# Interface replacements in a minibinder against a carboxymuconolactone decarboxylase family protein

The target is a carboxymuconolactone decarboxylase family protein from Sphingomonadaceae.

Target sequence: MSEEMRRATGRQTFEEILGLPAGDPATPLMVAAQDFVFAEVWNRPGLDRRSRRWITLASVAAAGSPTAIHAYALAGLASGDLTMPELREFTLQFAIFQGFPKAVEVERILDEIARAQEDQLL

Starting binder sequence: SSEEEDEEELRRLLKELNPMGRRFVDFIMRKNPGMPKRFLVKFARKLIKLAKKADDDDEFFLFAMIYLFSFIPAYEKLLRKKKQ

A model of the two together, with the target as the first chain:
């Protein structure tokens, strides 16, 4: 696979996984995210996409990144890979290992997402 | 408003939008090539408002993302109702 094909695959997979516009990576870290994480890791057959979403969500929630929690929870819901009841169960499981303050932040974000889905924007 | 008026307004709004906002509008256009311009105008106008509300680029991205994920299902629901 050429570098150009790998890059294009990474951009396409990013948009599939996150439902967001792929950017133009400006740093070695962002290039690695596009060309390795999205172009290869997310497409590897050894672990399915749904399982990878749970691992990723737990990781970004533990890191305390509200933007990443929003992005991956929204993407999970929009793709149909995850459901809101499952995300509520995730929050309880997450609290066991990461503590209630971080879990409450996840819950707050899920509540915001649920309210936004009831909004008629058109 | 006519399609021509909406196209002119969209062009104006795209010039006002920051680069990230333009990327979101381009994304919707690529994924929904048949979307009437009036919906793109509505989306772009909201992004301009969100950009004024946001404290920085990261907060704008968060607001734009939340809006995108509400906007697309609402449009798709409207399309289904019109076919009934």
């Amino acid at each position: 696979m050429s570098e150009e094909m790998r890059r294009a695959t990474g951009r396409q997979t990013f948009e599939e996984i996150l439902g967001l516009p792929a950017g133009d990576p400006a740093t070695p870290l962002m290039v690695a995210a596009q060309d390795f994480v999205f172009a290869e890791v997310w497409n590897r057959p050894g672990l399915d996409r749904r399982s990878r979403r749970w691992i990723t969500l737990a990781s970004v929630a533990a890191a305390g990144s509200p933007t990443a929690i929003h992005a991956y929870a929204l993407a999970g819901l929009a793709s149909g890979d995850l459901t809101m009841p499952e995300l509520r169960e995730f929050t309880l499981q997450f609290a066991i290992f990461q503590g209630f303050p971080k879990a409450v932040e996840v819950e707050r974000i899920l509540d915001e997402i649920a309210r936004a889905q009831e909004d008629q924007l058109l | 408003s006519s399609e021509e008026e909406d196209e002119e307004e969209l062009r104006r709004l795209l010039k006002e939008l920051n680069p990230m906002g333009r990327r979101f509008v381009d994304f919707i256009m690529r994924k929904n090539p048949g979307m009437p311009k009036r919906f793109l105008v509505k989306f772009a106008r909201k992004l301009i408002k969100l950009a004024k509300k946001a404290d920085d680029d990261d907060e704008f991205f968060l607001f734009a993302m939340i809006y995108l994920f509400s906007f697309i299902p609402a449009y798709e629901k409207l399309l289904r109702k019109k076919k009934q």

All structures and effects on binding described here come from computational prediction, not from measurement.

## Binder helices 2 to 4 across the target surface

With F24N+S70K, the binder is predicted to bind far less tightly than the starting design, which serves as the template. In the template, F24 on helix 2 lies against target L20 and P21, and S70 on helix 4 hydrogen-bonds to the backbone of target A116. The variant cannot be placed reliably on the target. Lost nonpolar surface and a long, charged lysine in place of a small serine are both plausible causes.

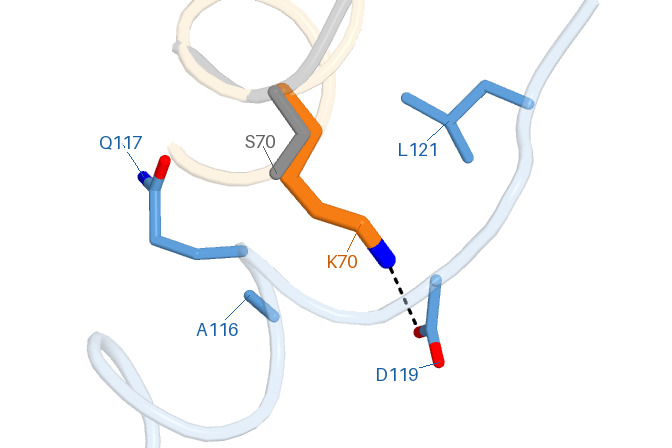
S70K beside target A116, Q117, D119 and L121, with the old side chain gray, the new one orange and target residues blue. These views use one predicted model apiece and draw its polar contacts as dashes; the text goes by what most predictions agree on, which may be fewer bonds.

The R30M+F39L+F61Q variant loses much of its predicted affinity. The replacements remove the charge that pairs R30 with target E15, along with the rings that F39 (helix 3) and F61 (helix 4) rest on target L122 and T67, respectively. No dependable complex emerges, so the cost of each is unknown.

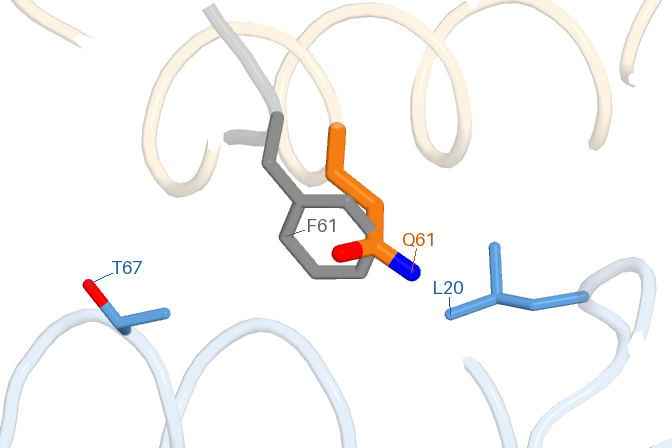
F61Q with target L20 and T67.

The next design carries F24L+R30Y+I66K, and the computed outcome is a steep decline. Leucine offers target L20 and P21 a smaller surface, tyrosine cannot form the salt bridge to target E15, and lysine puts a charge where I66 on helix 4 meets target H70. Any of these could matter, as the variant's position on the target is uncertain.

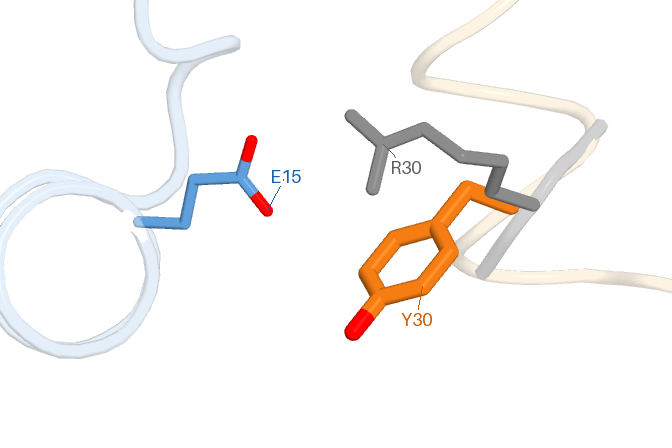
R30Y near target E15, with the variant superimposed on the template's pose.

For K31D+M65Q+F69M, the predicted consequence is a large loss of binding. In the template, K31 on helix 2 pairs with target E15, which aspartate would be expected to repel. On helix 4, M65 and F69 together cover a largely nonpolar patch that includes target L20, A71, L74 and A78. A polar glutamine and a flexible methionine may suit it less well, although no reliable structure is available to show this.

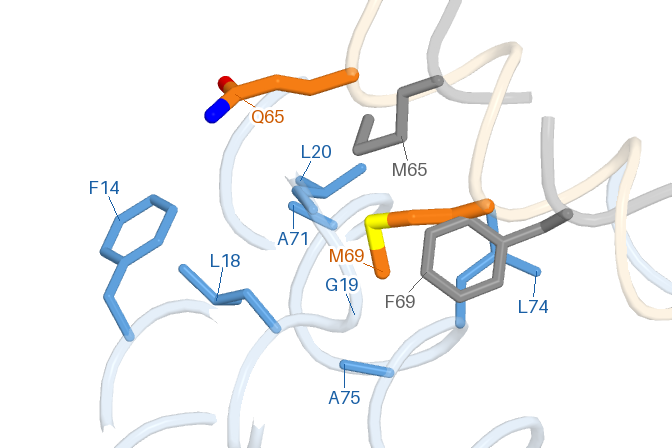
F69M+M65Q among target F14, L18, G19, L20, A71, L74 and A75.

## The target's C-terminal tail and the region around T67

The expectation for L62I+A74Q, both on helix 4, is stronger binding. I62 keeps the leucine's contact with target H70 and also reaches target P66 and T67. Whereas A74 only touches target L122, Q74 lies along target L121 and L122 and hydrogen-bonds to their backbone and that of target D119. Binder I66 also gains contact with target E112. A long, neutral amide seems well suited to the tail's exposed backbone, but either replacement may contribute. This design becomes the template.

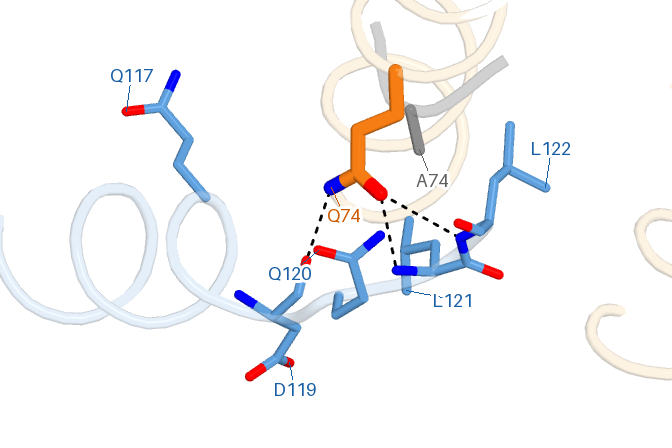
A74Q with target Q117, D119, Q120, L121 and L122.

Following K42R+F71Y, the modelled binder holds the target about as strongly as the new template does. K42 on helix 3 only grazes the tail, while R42 hydrogen-bonds to the backbone of target L121 and leans on L122. Y71 on helix 4 adds target L121 to the phenylalanine's contact with L122. The added contacts bring no clear advantage, and neither replacement is kept.

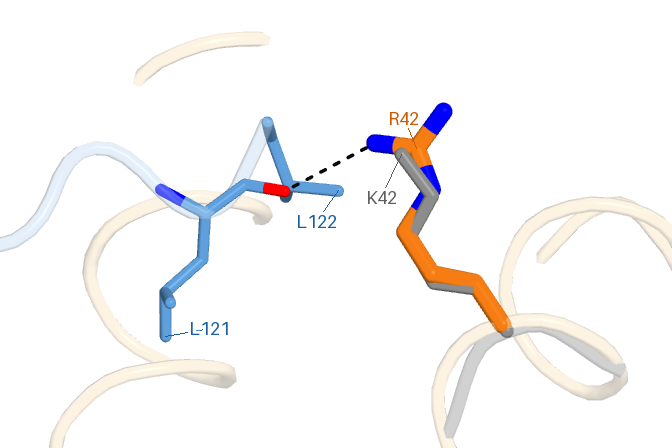
K42R beside target L121 and L122.

## The target's G19 loop and the helix bearing L74

With F24W+F39Y+D58E, predicted binding is much weaker. W24 still meets target L20 and P21, and Y39 still meets target L122. On helix 4, E58 hydrogen-bonds to target T67, which the shorter aspartate scarcely reaches. Binder R23 loses its hydrogen bond to the backbone of target P21, perhaps because a larger ring shifts the fit, but the contacts explain little of so large a decline.

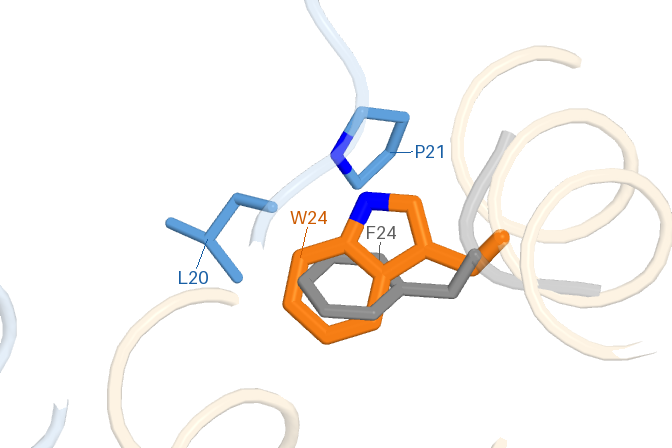
F24W against target L20 and P21.

The R23V+I66F+F69Y variant suffers a large drop in computed affinity. V23 on helix 2 touches target P21 but cannot reproduce the arginine's hydrogen bond. F66 keeps target H70 and exchanges E112 for L74, while Y69 leaves target A78 and bonds to the backbone of target L18. Binder F24, F61 and I62 lose contact with target L20, T67 and H70, respectively, suggesting that the new interactions come at the expense of the surrounding fit.

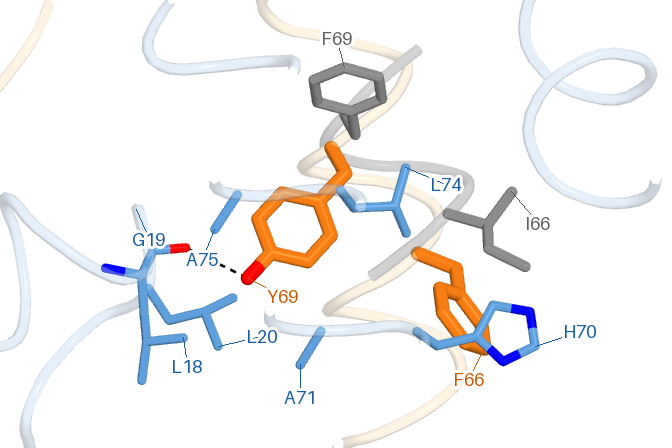
F69Y+I66F with target L18, G19, L20, H70, A71, L74 and A75.

Another design introduces F39I+D58E+F69R, and the predicted result is a sharp decline. I39 no longer holds target L122, and E58 again bonds to target T67. R69 retains contact with target L74 and A78 and adds L77, but it brings a charge to a nonpolar surface. That mismatch and the looser hold on the tail are both reasonable explanations.

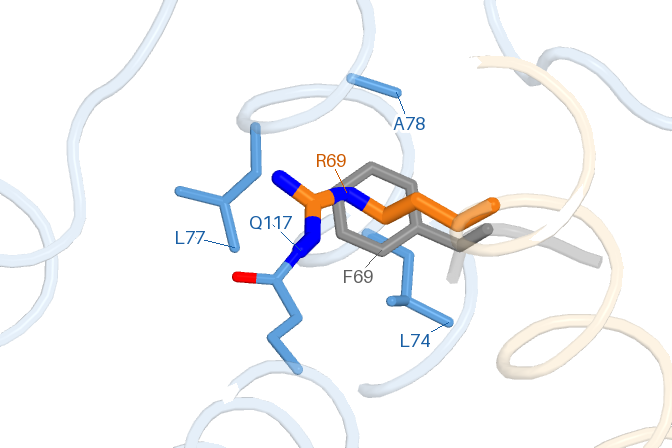
F69R with target L74, L77, A78 and Q117.

For R23H+F27Y+K42L, the computed effect on binding is a large loss, with no well-defined complex. Histidine is shorter than the arginine that reaches the backbone of target P21. Tyrosine adds a hydroxyl where F27 on helix 2 nestles against target E15, G19, L20 and P21, and leucine removes a charge near the tail. Disturbed recognition of the loop is one possible cause.

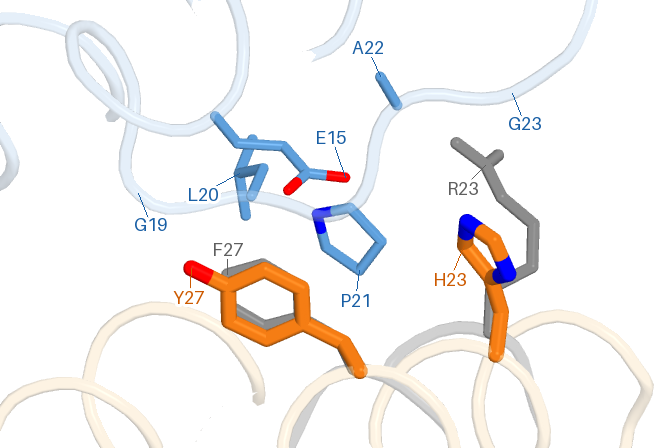
F27Y+R23H along target E15 and G19 to G23.

K42M+F69M is expected to weaken binding, though less severely than the preceding design. M42 settles against target L122, which lysine only brushes. M69 keeps target L74 and A78 and also touches G19 and L20, while binder S70 loses its bond to target A116. A flexible chain may brace this region less well than a ring, although the two replacements are not separated.

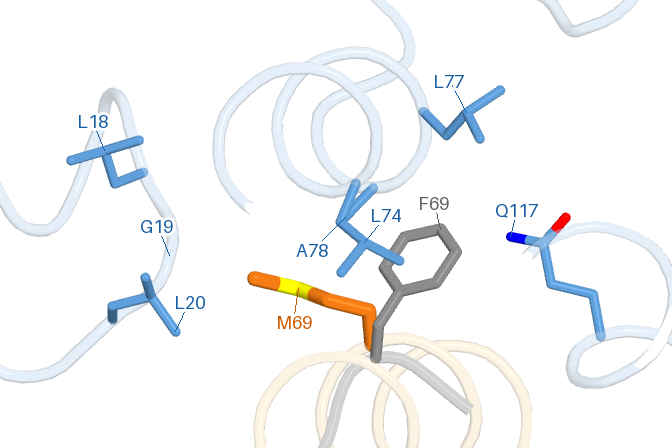
F69M among target L18, G19, L20, L74, L77, A78 and Q117.

## Along binder helix 4

Following F61W+F71A, the binder is predicted to bind far more weakly. Tryptophan enlarges the ring that sits on target T67, and alanine removes the ring that meets target L122. Crowding at one site or a gap at the other could be responsible, but the modelled placement is too uncertain to tell.

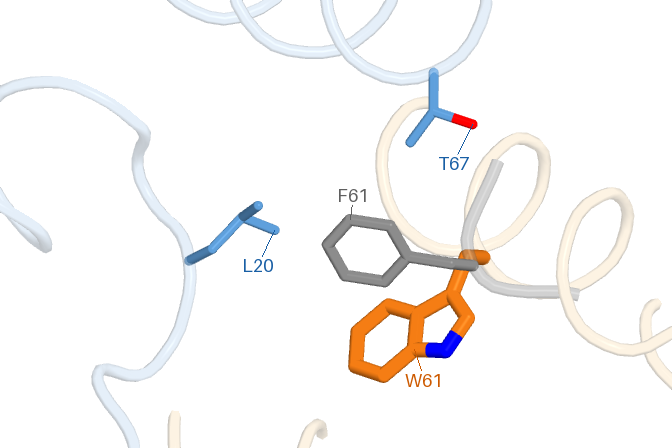
F61W near target L20 and T67.

With Y67M+F71Y, the modelled binder attaches much less tightly. In the template, Y67 and F71 support target L121 and L122, respectively, whereas neither new side chain keeps a stable contact. Binder S70 loses its bond to target A116, and Q74 bonds to the backbone of target Q120 instead of D119 and L121, so the tail appears to shift. Because F71Y is tolerated alongside K42R, suspicion falls on Y67M or on the combination.

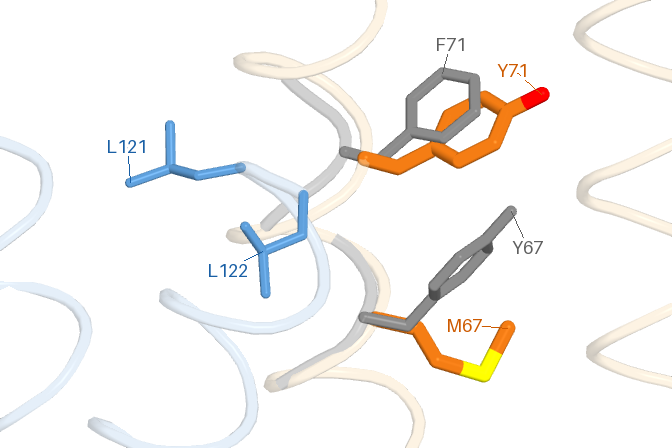
F71Y+Y67M beside target L121 and L122.

The F39V+F69Y variant has far lower predicted affinity. Y69 meets target L74 and A78 as phenylalanine does, but the small V39 falls short of target L122. The bonds from binder S70 to target A116 and from binder Q74 to target D119 disappear, as does the contact of binder I66 with target H70. As with F39I, a branched aliphatic residue seems unable to support the tail, though both designs also alter position 69.

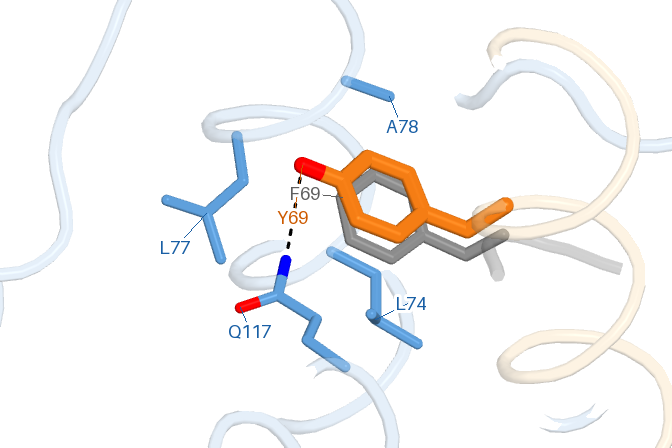
F69Y with target L74, L77, A78 and Q117.

The template next receives K42R+M65L, and computed binding declines steeply, leaving no trustworthy arrangement of the two chains. M65 fits among target L20, H70 and A71, where a branched leucine may be harder to accommodate than a pliable methionine. K42R, near the tail, is tolerated alongside F71Y, which makes M65L the likelier cause without isolating it.

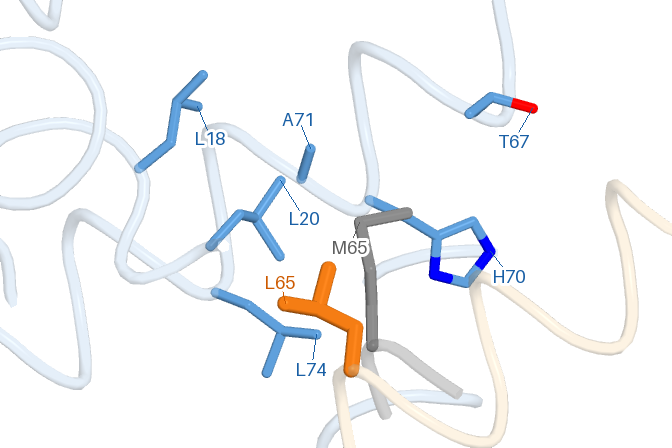
M65L among target L18, L20, T67, H70, A71 and L74.

For I66W+Y67K+L68T, the prediction is a large loss of binding. Tryptophan adds bulk where I66 meets target H70 and E112, lysine removes the ring that supports target L121, and threonine shortens a side chain that only skims target G19 and L20. The complex is too poorly defined to apportion the effect.

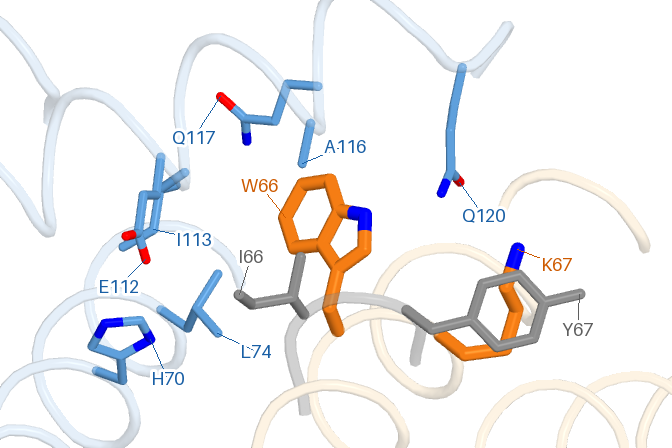
I66W+Y67K with target H70, L74, E112, I113, A116, Q117 and Q120.

D58E+L68K+P73T is expected to strengthen binding. The longer E58 hydrogen-bonds to target T67, and K68 turns the leucine's glancing contact into a hydrogen bond with the backbone of target G19. T73 only brushes target Q117, but replacing a proline that makes no stable contact may regularize helix 4. Binder R23, F69 and Y75 gain packing against target P21, I113 and L122, respectively, while binder F24 leaves target P21. E58 makes the same bond in two designs predicted to be much weaker, so that bond alone does not ensure a gain. All three replacements are carried forward.

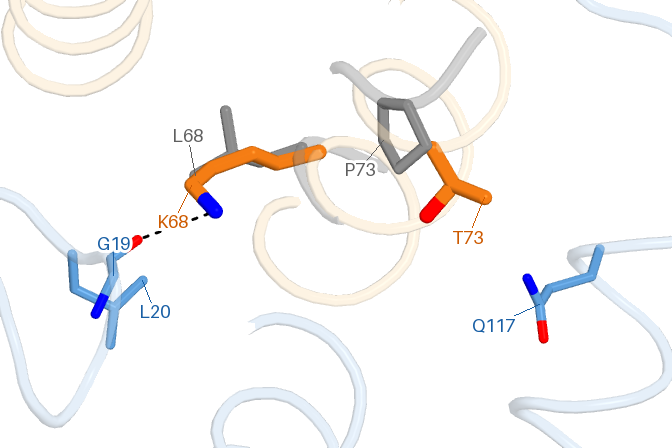
L68K+P73T with target G19, L20 and Q117.

## The interface as a whole

The best design overall carries D58E+L62I+L68K+P73T+A74Q. Its interface is confidently modelled, and it is predicted to bind far more strongly than the starting design.

Final binder sequence: SSEEEDEEELRRLLKELNPMGRRFVDFIMRKNPGMPKRFLVKFARKLIKLAKKADDDEEFFIFAMIYKFSFITQYEKLLRKKKQ

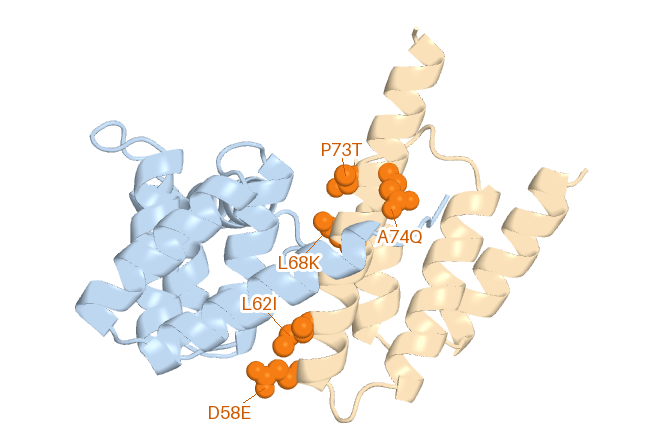
The whole final complex, with the target pale blue, the binder pale orange and side chains that differ from the start shown as orange spheres.

The predictions favor a nonpolar center on binder helix 4: F61 and I62 at target T67, an unbranched M65 and a compact I66 at target H70, and F69 on target L74, L77, A78 and I113. On helix 2, they favor phenylalanines at 24 and 27 against the target loop, arginine at 23 for its backbone, and positive charges at 30 and 31 opposite target E15. The target's terminal leucines are best served by aromatic binder residues at 39, 67, 71 and 75.

Around this center, the predictions favor polar side chains long enough to reach a hydrogen-bonding partner: E58 for target T67, K68 for the backbone of target G19 and Q74 for the backbone of the tail. These come with a retained serine at 70 and threonine in place of proline at 73. Because every design combines replacements, each preference is an inference. With that caution, the predictions argue against shrinking or enlarging the rings at 24, 39, 61 and 69, removing those at 67 and 71, giving up the charges facing target E15, or placing polar or charged residues at binder positions 65, 66 and 69.